The site on this bacterial carrier domain-containing protein poses a problem of mixed chemistry. It is largely helical, with hydrophobic side chains lying among charged and polar ones, so a binder has to cover the greasy surface without leaving the polar groups stranded. Every structure and binding effect described here is computed, and nothing has been measured.

Target sequence: MTTEQAHSPRAISVDEALAWVAEMFEEPRENVQAATPRDEIPAWDSLGQLVLMAQLDERFGIRLTEAELPGLKSVQDILDVLQRHDRLTDGSLRTSA

Starting nanobody: QVQLQESGGGLVQAGGSLRLSCAASGRTFSILVMGWFRQAPGKEREFVATVRVSDGRTVYADFVKGRFTLSRDNAKNMVYLQMNSLKPEDTAVYYCGADGLGGPRSPGSLYNYWGQGTQVTVSS

Structure prediction before any mutation:
């Protein structure tokens, strides 16, 4: 079953990732772009951080600690986590050095 | 400010049940999320179950899902944890925690208000 691209079964496009973030935080899709800050997403509160941690593990096999969660301050930070773990098929729109 | 007071802890046999209560007072309007955490001797505090006050959405830690049920009485600013099928490894001090708008925050902390804790001891 394992392919030469082991991340492909769990990998999604950036657009699919943005839709997933919108669904997870109960936002209209149009309100969620890579640059959208956490402060503009009401459901991304202290409970929403635990949801994010759980879904990263369940859907992507990515295990963040509770100490790492406060450092995620925008949707781009979520995309960067996915990118670092090879879960984006088309790469993050912005990758900082 | 917000004050949290836990109750309902105690000694129980394995397989038994306890119901923990947390009463919030003070600026309770500002509470956004409340929940339960636990800390066993020599271990880090760990998330057990939390609820968002505005819509009732709950999140459970994987190790307790199915055995524990979080509920709240919004009118009384109370959060409850019904703990069933208790195991000796559930032995810990259980803390009520809250994320309150406008309260002080330590860096790296998701929650800014804490109760004093209630001991739960599960004997084999």
């Amino acid at each position: 079953m394992t392919t030469e691209q082991a991340h492909s079964p769990r990998a999604i496009s950036v657009d699919e990732a943005l839709a997933w973030v919108a669904e997870m935080f109960e936002e209209p899709r149009e309100n969620v772009q890579a640059a959208t800050p956490r402060d503009e997403i009401p459901a991304w509160d202290s409970l929403g951080q635990l949801v994010l941690m759980a879904q990263l593990d369940e859907r992507f096999g990515i295990r963040l600690t509770e100490a790492e969660l406060p450092g995620l301050k925008s949707v781009q930070d979520i995309l960067d986590v996915l990118q670092r773990h090879d879960r984006l098929t088309d790469g993050s729109l912005r990758t900082s050095a | 400010q917000v004050q949290l007071q836990e109750s309902g802890g105690g000694l129980v046999q394995a397989g038994g049940s306890l119901r923990l209560s947390c009463a919030a007072s003070g600026r309770t309007f500002s509470i956004l999320v409340m929940g339960w955490f636990r800390q066993a001797p020599g271990k880090e505090r760990e998330f057990v179950a939390t609820v968002r006050v505005s819509d009732g959405r709950t999140v459970y830690a994987d190790f307790v899902k199915g055995r524990f049920t979080l509920s709240r009485d919004n009118a009384k600013n109370m959060v409850y944890l019904q703990m069933n099928s208790l195991k000796p490894e559930d032995t810990a001090v259980y803390y009520c925690g809250a994320d309150g708008l406008g309260g002080p925050r330590s860096p790296g902390s998701l929650y800014n208000y804490w109760g004093q804790g209630t001991q739960v001891t599960v004997s084999s």

Numbering runs sequentially along each chain, not by an antibody scheme. All mutations are in the binder, and each step is made on the current lead and compared with it. The starting nanobody has no reliable modelled pose.

We begin with R57P + D99P, in CDR2 and CDR3, where neither original residue has assignable contacts. The pair is predicted to be deleterious. The variant finds no convincing pose either, so contacts cannot explain the difference, and the starting design stays.

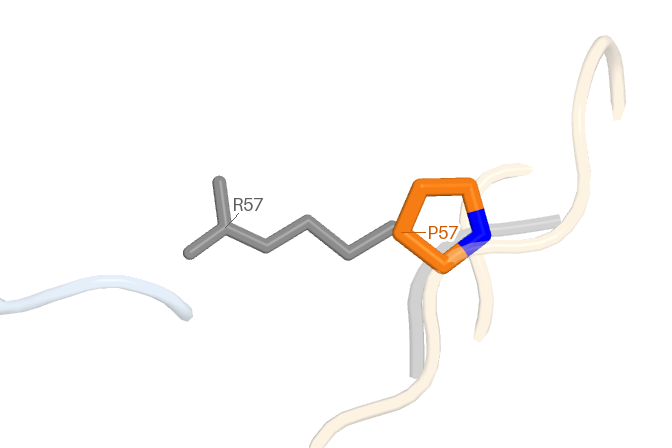
R57P, with the old binder laid onto the new pose and no target residue near enough to draw; close-ups show old side chains in gray, new ones in orange and target residues in blue. Only one of the repeated predictions is pictured each time, with dashes for its possible hydrogen bonds; the text follows the consensus of the predictions, so the two can differ.

Next comes G108T + L110E, at CDR3 positions that also have no defined partners. The predicted effect is strongly positive, and this becomes the current lead. A clear pose emerges: binder T108 rests on target A67, while binder E110 forms a salt bridge with target R38 and lies against S46 and Q49. Charge pairing plausibly anchors the loop, though replacing the flexible glycine may also help.

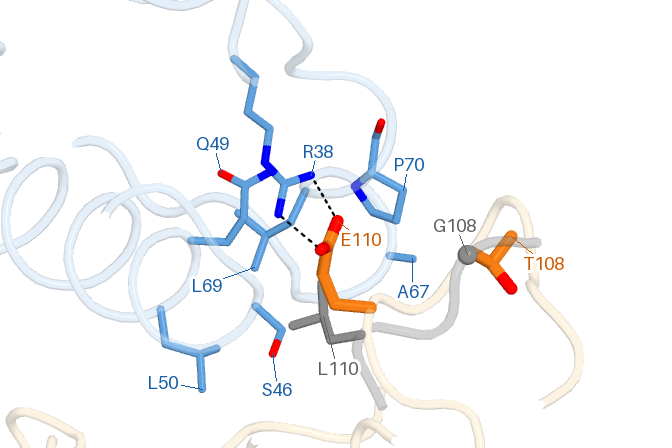
L110E and G108T near target R38, S46, Q49 and A67.

V33T + S106P changes a CDR1 valine touching target L47 and a CDR3 serine with no persistent contact. It underperforms badly in silico, and no dependable pose remains. Proline might distort CDR3, or the hydroxyl might be poorly accommodated in CDR1; this step cannot tell which.

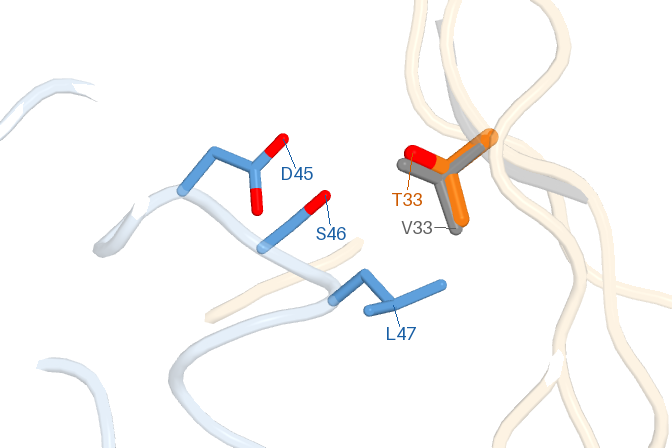
V33T laid onto the earlier pose, beside target D45, S46 and L47.

In S109R + Y111W, the CDR3 serine being replaced hydrogen bonds to target E66. The tyrosine covers target S46 and L50 and hydrogen bonds to the S46 backbone. The combination is predicted to be strongly deleterious, leaving the binder without a clear placement. Arginine could in principle pair with glutamate, but both replacements are larger and may not fit.

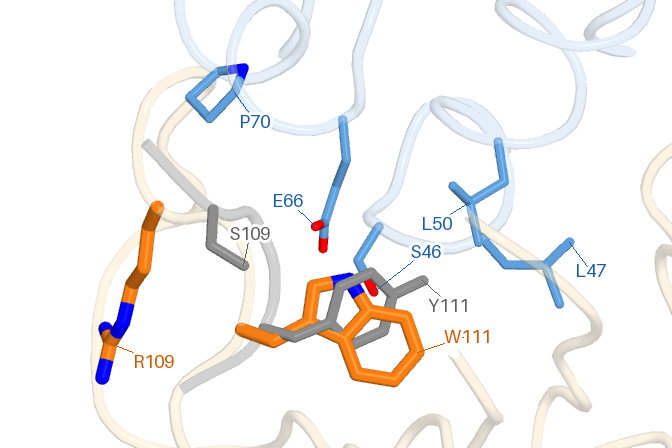
Y111W and S109R laid onto the earlier pose, near target S46, L50 and E66.

R57Q + V59A alters CDR2, where the arginine leans on target L47 and the valine on L47 and V51. Here the predicted effect is sharply negative. The pose becomes uncertain, perhaps because shorter side chains leave this hydrophobic patch poorly covered.

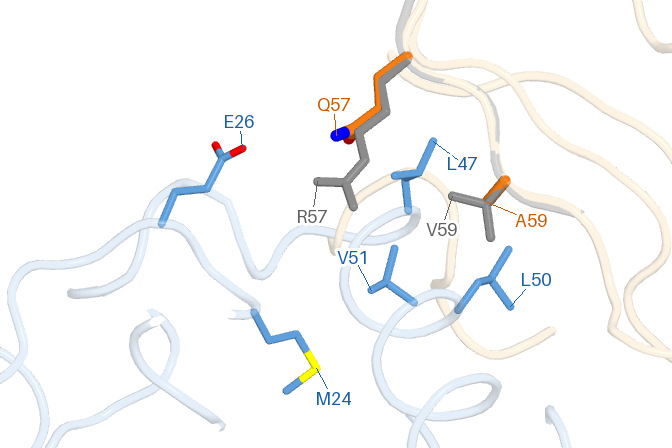
R57Q and V59A laid onto the earlier pose, near target L47 and V51.

V33T + T50A revisits the valine on target L47, together with a CDR2 threonine touching target L50. This pair outperforms the current lead in silico and replaces it. Binder T33 keeps the L47 contact and adds a hydrogen bond to target S46. Binder A50 only grazes the two leucines, and binder V59 now reaches target L50. Threonine offers valine's shape plus a hydroxyl, which seems to suit a serine beside a leucine. Its success here points to S106P as the earlier problem, unless T33 needs the room that A50 provides.

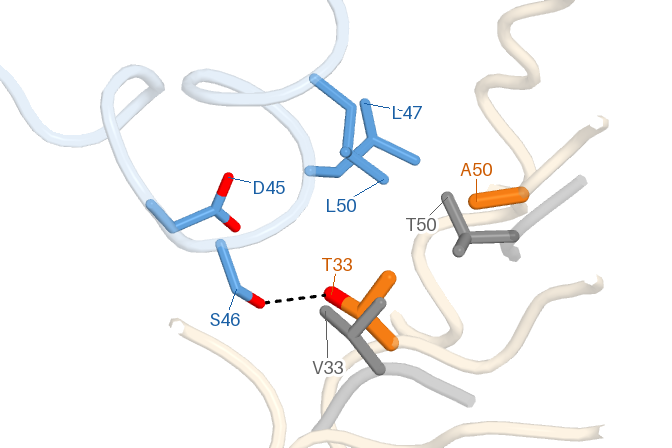
V33T and T50A beside target S46, L47 and L50.

T33W + P107A replaces that threonine, with its target S46 and L47 contacts, and a CDR3 proline that brushes target A67 and P70. The variant falls far behind in silico and has no trustworthy pose. An indole is probably too big for the threonine's space, although the loop change may contribute.

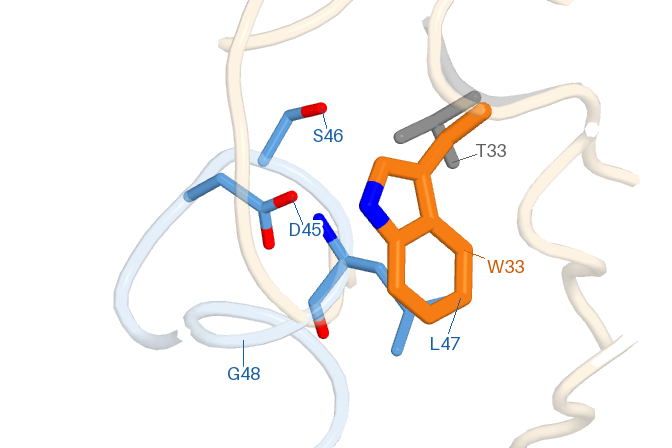
T33W laid onto the earlier pose, near target S46, L47 and G48.

With R57V + Y111T, the arginine in question touches target L47 and now also hydrogen bonds to the target M24 backbone, while the tyrosine sits over target S46 and L50. The predicted effect is large and negative. Binder V57 still meets L47, but T111 has no lasting contact. The pose shifts, and binder R52 loses its hydrogen bond to the target A43 backbone. A new salt bridge from binder E46 to target R63 apparently cannot make up for these losses.

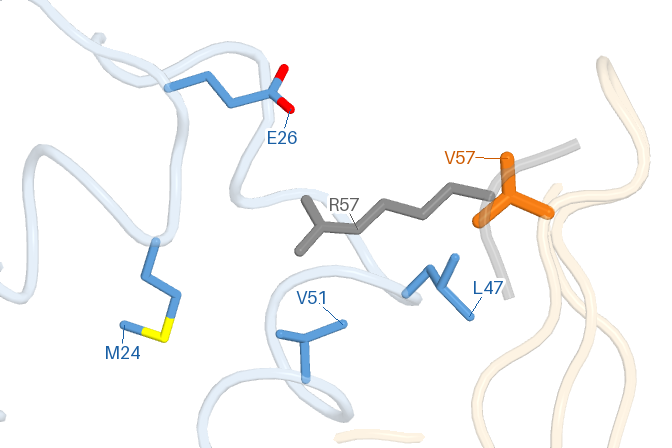
R57V near target M24, E26, L47 and V51.

R52L + Y111S pairs the same tyrosine with a CDR2 arginine that bonds to the target A43 backbone, forms a salt bridge with D45 and lies against L47. It is predicted to be highly deleterious. The binder docks differently, with its L52 on target L50, M53 and A54 and its S111 disengaged. Leucine can find other hydrophobic surface, but the arginine's directional bonds probably help set the orientation.

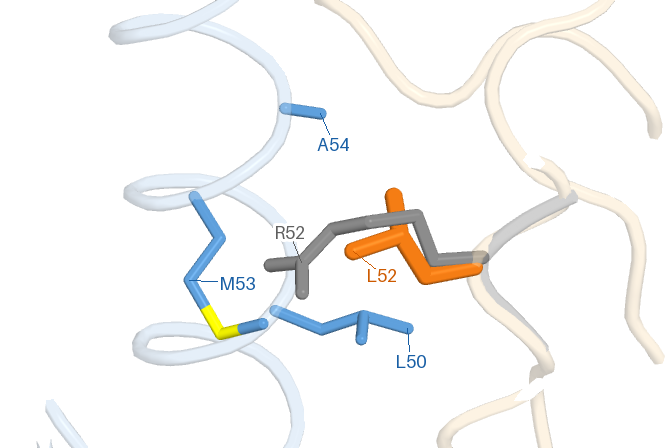
R52L, with the old binder laid onto the new pose, beside target L50, M53 and A54.

T33Y + E110P changes the threonine at target S46 and L47 and the glutamate that pairs with target R38 and touches Q49. In silico it underperforms by a wide margin, with no settled pose. Crowding in CDR1, loss of the salt bridge and a constrained CDR3 backbone are all possible causes.

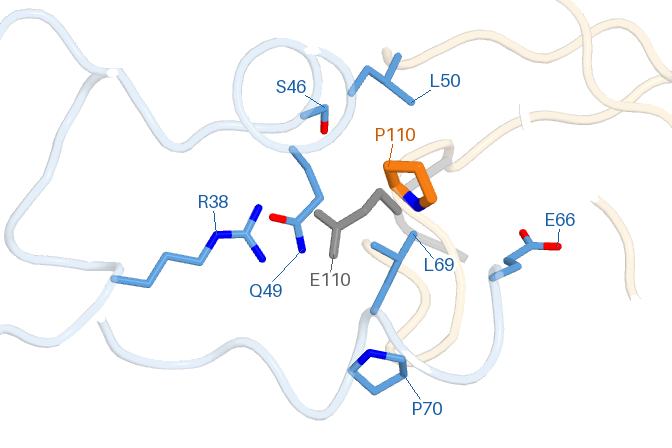
E110P near target R38, S46 and Q49.

S109L + E110L puts leucines in place of the partners of target E66 and R38. The predicted effect is strongly negative. Binder L109 makes no stable contact, while L110 nestles against target Q49, L50 and L69. Binder Y111 also loses its backbone partner at target S46. Hydrophobic contact seems a poor exchange for these polar bonds, even though binder D62 no longer sits near the like charge of target D57.

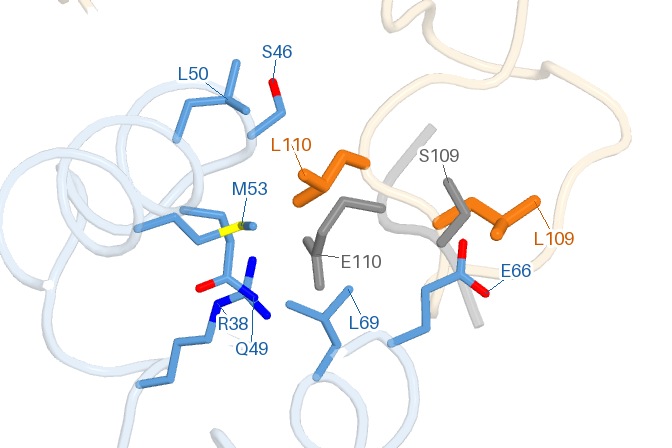
E110L and S109L near target R38, Q49, L50, E66 and L69.

T33I + A50T replaces the threonine bonded to target S46 and the alanine lightly touching target L47 and L50. The pair is predicted to be very deleterious, and the pose is no longer well defined. Threonine at binder position 50 was compatible with a pose alongside V33, so the larger isoleucine, or the combined bulk, is the likelier obstacle.

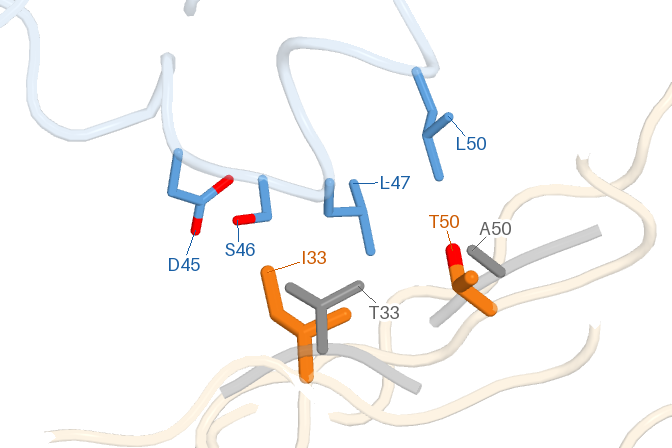
T33I and A50T beside target S46, L47 and L50.

T33W + D99H changes CDR1 and CDR3 residues that both hydrogen bond to target S46. This variant underperforms heavily and cannot be placed with confidence. Rings at both positions probably crowd the small serine and disrupt its bonds.

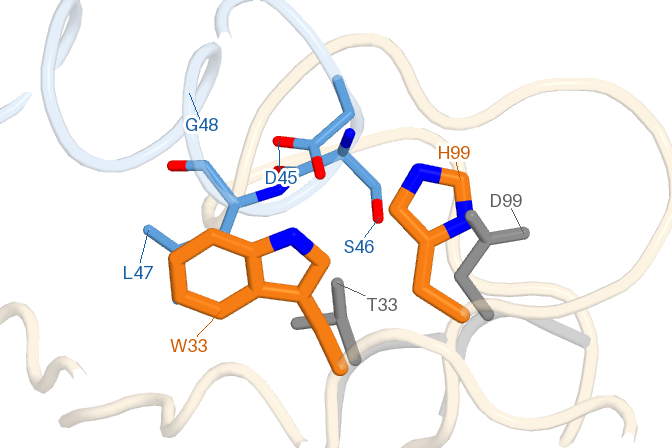
T33W and D99H laid onto the earlier pose, around target S46 and L47.

T108G + Y111E removes a threonine skimming target E66, A67 and P70, along with the tyrosine on target S46 and L50. The predicted effect is negative. Neither new residue holds a contact, and the pose shifts, breaking the hydrogen bonds from binder D99 to target S46 and binder S109 to target E66. Binder K65 gains a salt bridge with target E58, and the backbone of binder G103 and P104 bonds to target R38, which may cushion the loss. A carboxylate is an unlikely substitute for a ring against leucine.

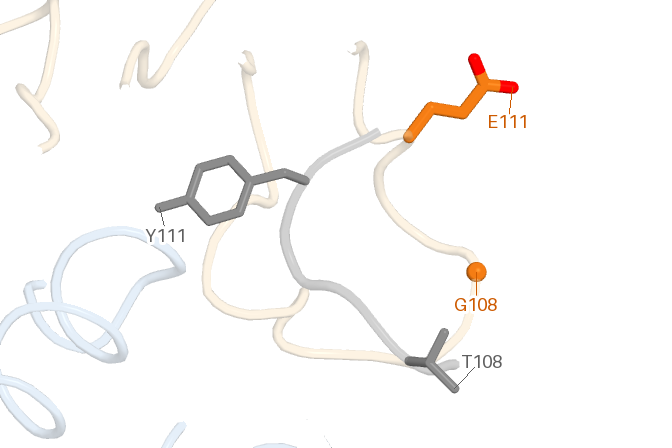
Y111E and T108G, with the old binder laid onto the new pose and no target residue near enough to draw.

R57F + Y111Q exchanges the arginine at target M24 and L47 and the tyrosine at target S46 and L50. It is predicted to be strongly deleterious, and no credible pose results. Phenylalanine cannot supply the arginine's hydrogen bond, and glutamine offers leucine little nonpolar surface; either could matter.

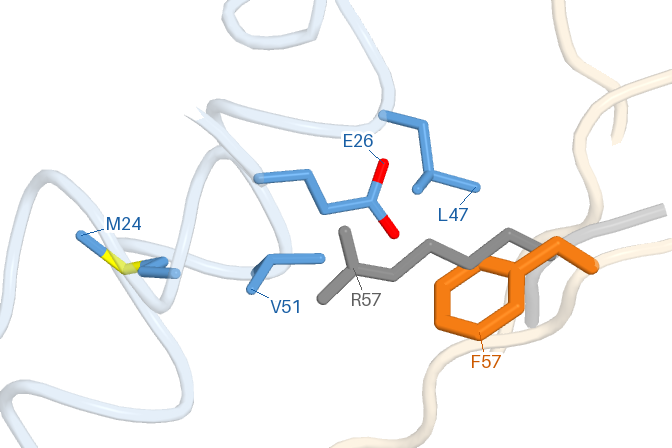
R57F laid onto the earlier pose, near target M24, E26 and L47.

A50M + D99Q lengthens the alanine near target L47 and L50 and the aspartate bonded to target S46. The model has it underperforming severely, with its placement unresolved. Both positions may be short of room, and the aspartate's charge is lost too.

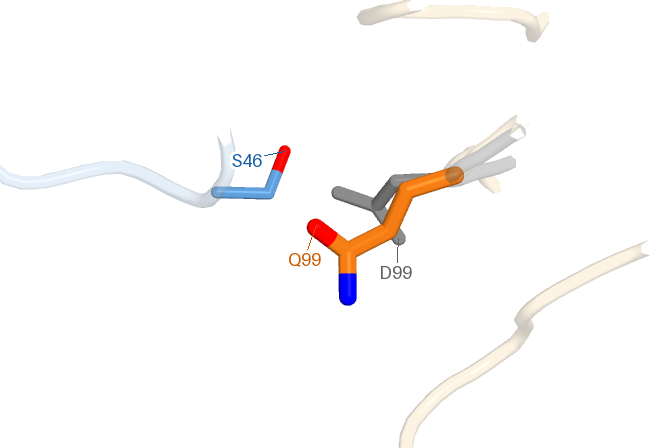
D99Q laid onto the earlier pose, beside target S46.

P107S + Y111F changes the proline at the edge of target A67 and P70 and the tyrosine that covers target L50 and bonds to the S46 backbone. The pair is predicted to be strongly beneficial and becomes the current lead. Binder S107 remains peripheral, and F111 keeps the L50 contact without the hydrogen bond. Binder S109 now also presses against target E66, and binder E110 against target L69. The ring therefore seems more important than its hydroxyl, though releasing the proline may be what lets the loop settle.

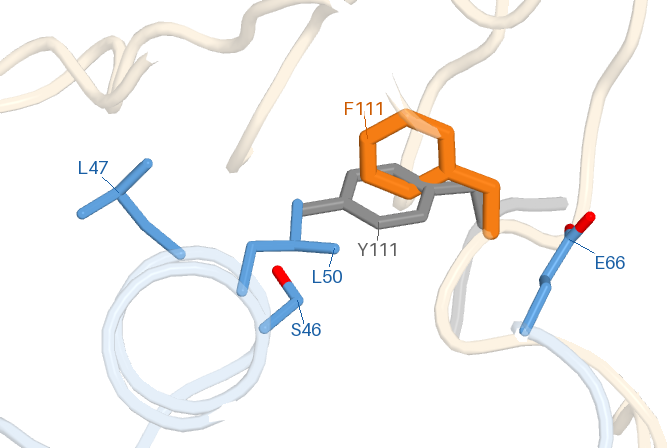
Y111F near target S46, L47, L50 and E66.

V59R + F111M replaces the valine spanning target L47, L50 and V51 and the phenylalanine on L50. It underperforms in silico. Binder M111 retains L50, while R59 keeps L47 and V51 and bonds to the target M24 backbone. The pose shifts, bringing new contacts such as a salt bridge from binder R57 to target E26. However, framework F37 and R45 lose target E66, and framework F47 loses target M53. The longer, more flexible side chains may seat the framework less well.

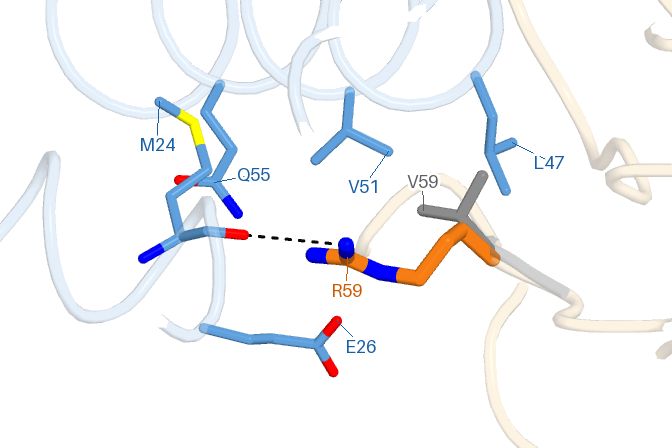
V59R, with the old binder laid onto the new pose, near target M24, L47 and V51.

D99E + T108I alters the aspartate on target S46 and the threonine just reaching target E66, A67 and P70. The predicted effect is strongly negative. Both replacements keep those contacts, and binder R57 gains a salt bridge with target E26. Yet binder S109 loses its hydrogen bond to target E66, framework W114 leaves E66, and binder E110 leaves target L69. Even modest extra bulk may displace CDR3 enough to loosen neighboring contacts.

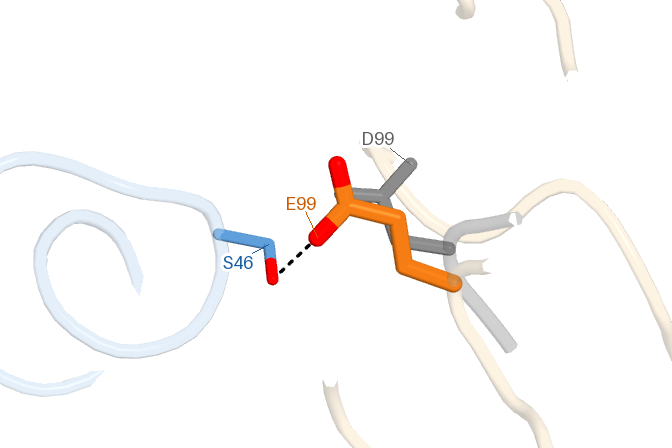
D99E beside target S46.

The best design overall carries V33T + T50A + P107S + G108T + L110E + Y111F. It far outperforms the start in silico and has a confidently modelled interface.

Final sequence: QVQLQESGGGLVQAGGSLRLSCAASGRTFSILTMGWFRQAPGKEREFVAAVRVSDGRTVYADFVKGRFTLSRDNAKNMVYLQMNSLKPEDTAVYYCGADGLGGPRSSTSEFNYWGQGTQVTVSS

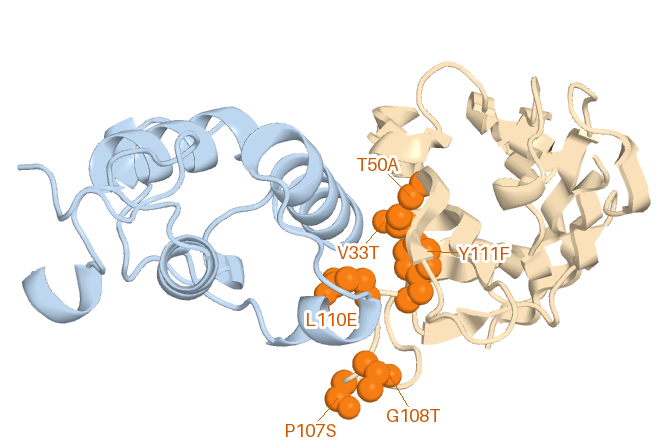
The final complex, with the target in pale blue, the binder in pale orange and side chains that differ from the start as orange spheres.

For this target, the predictions favor a close-fitting hydrophobic center bordered by matched polar groups. Target L47, L50, V51 and M53 are covered by binder V59, F111 and framework F47, with phenylalanine preferred at 111 and a small residue alongside at 50. Target S46 takes short hydrogen-bonding partners, binder T33 and D99. Around the rim, binder E110 pairs with target R38, binder R52 with target D45 and the A43 backbone, and binder K65 with target E58, while binder R57 leans on target L47. Target E66 is held by binder S109 and framework F37, R45 and W114. Binder D62 remains near the acidic target D57 and E58, a possible repulsion that no mutation addresses directly.

Because mutations always come in pairs, individual preferences are inferences. With that caveat, the predictions argue against bulk at binder positions 33, 50 and 99, against small, charged or oversized replacements for the ring at 111, and against trading the polar side chains at 52, 109 and 110 for hydrophobic ones.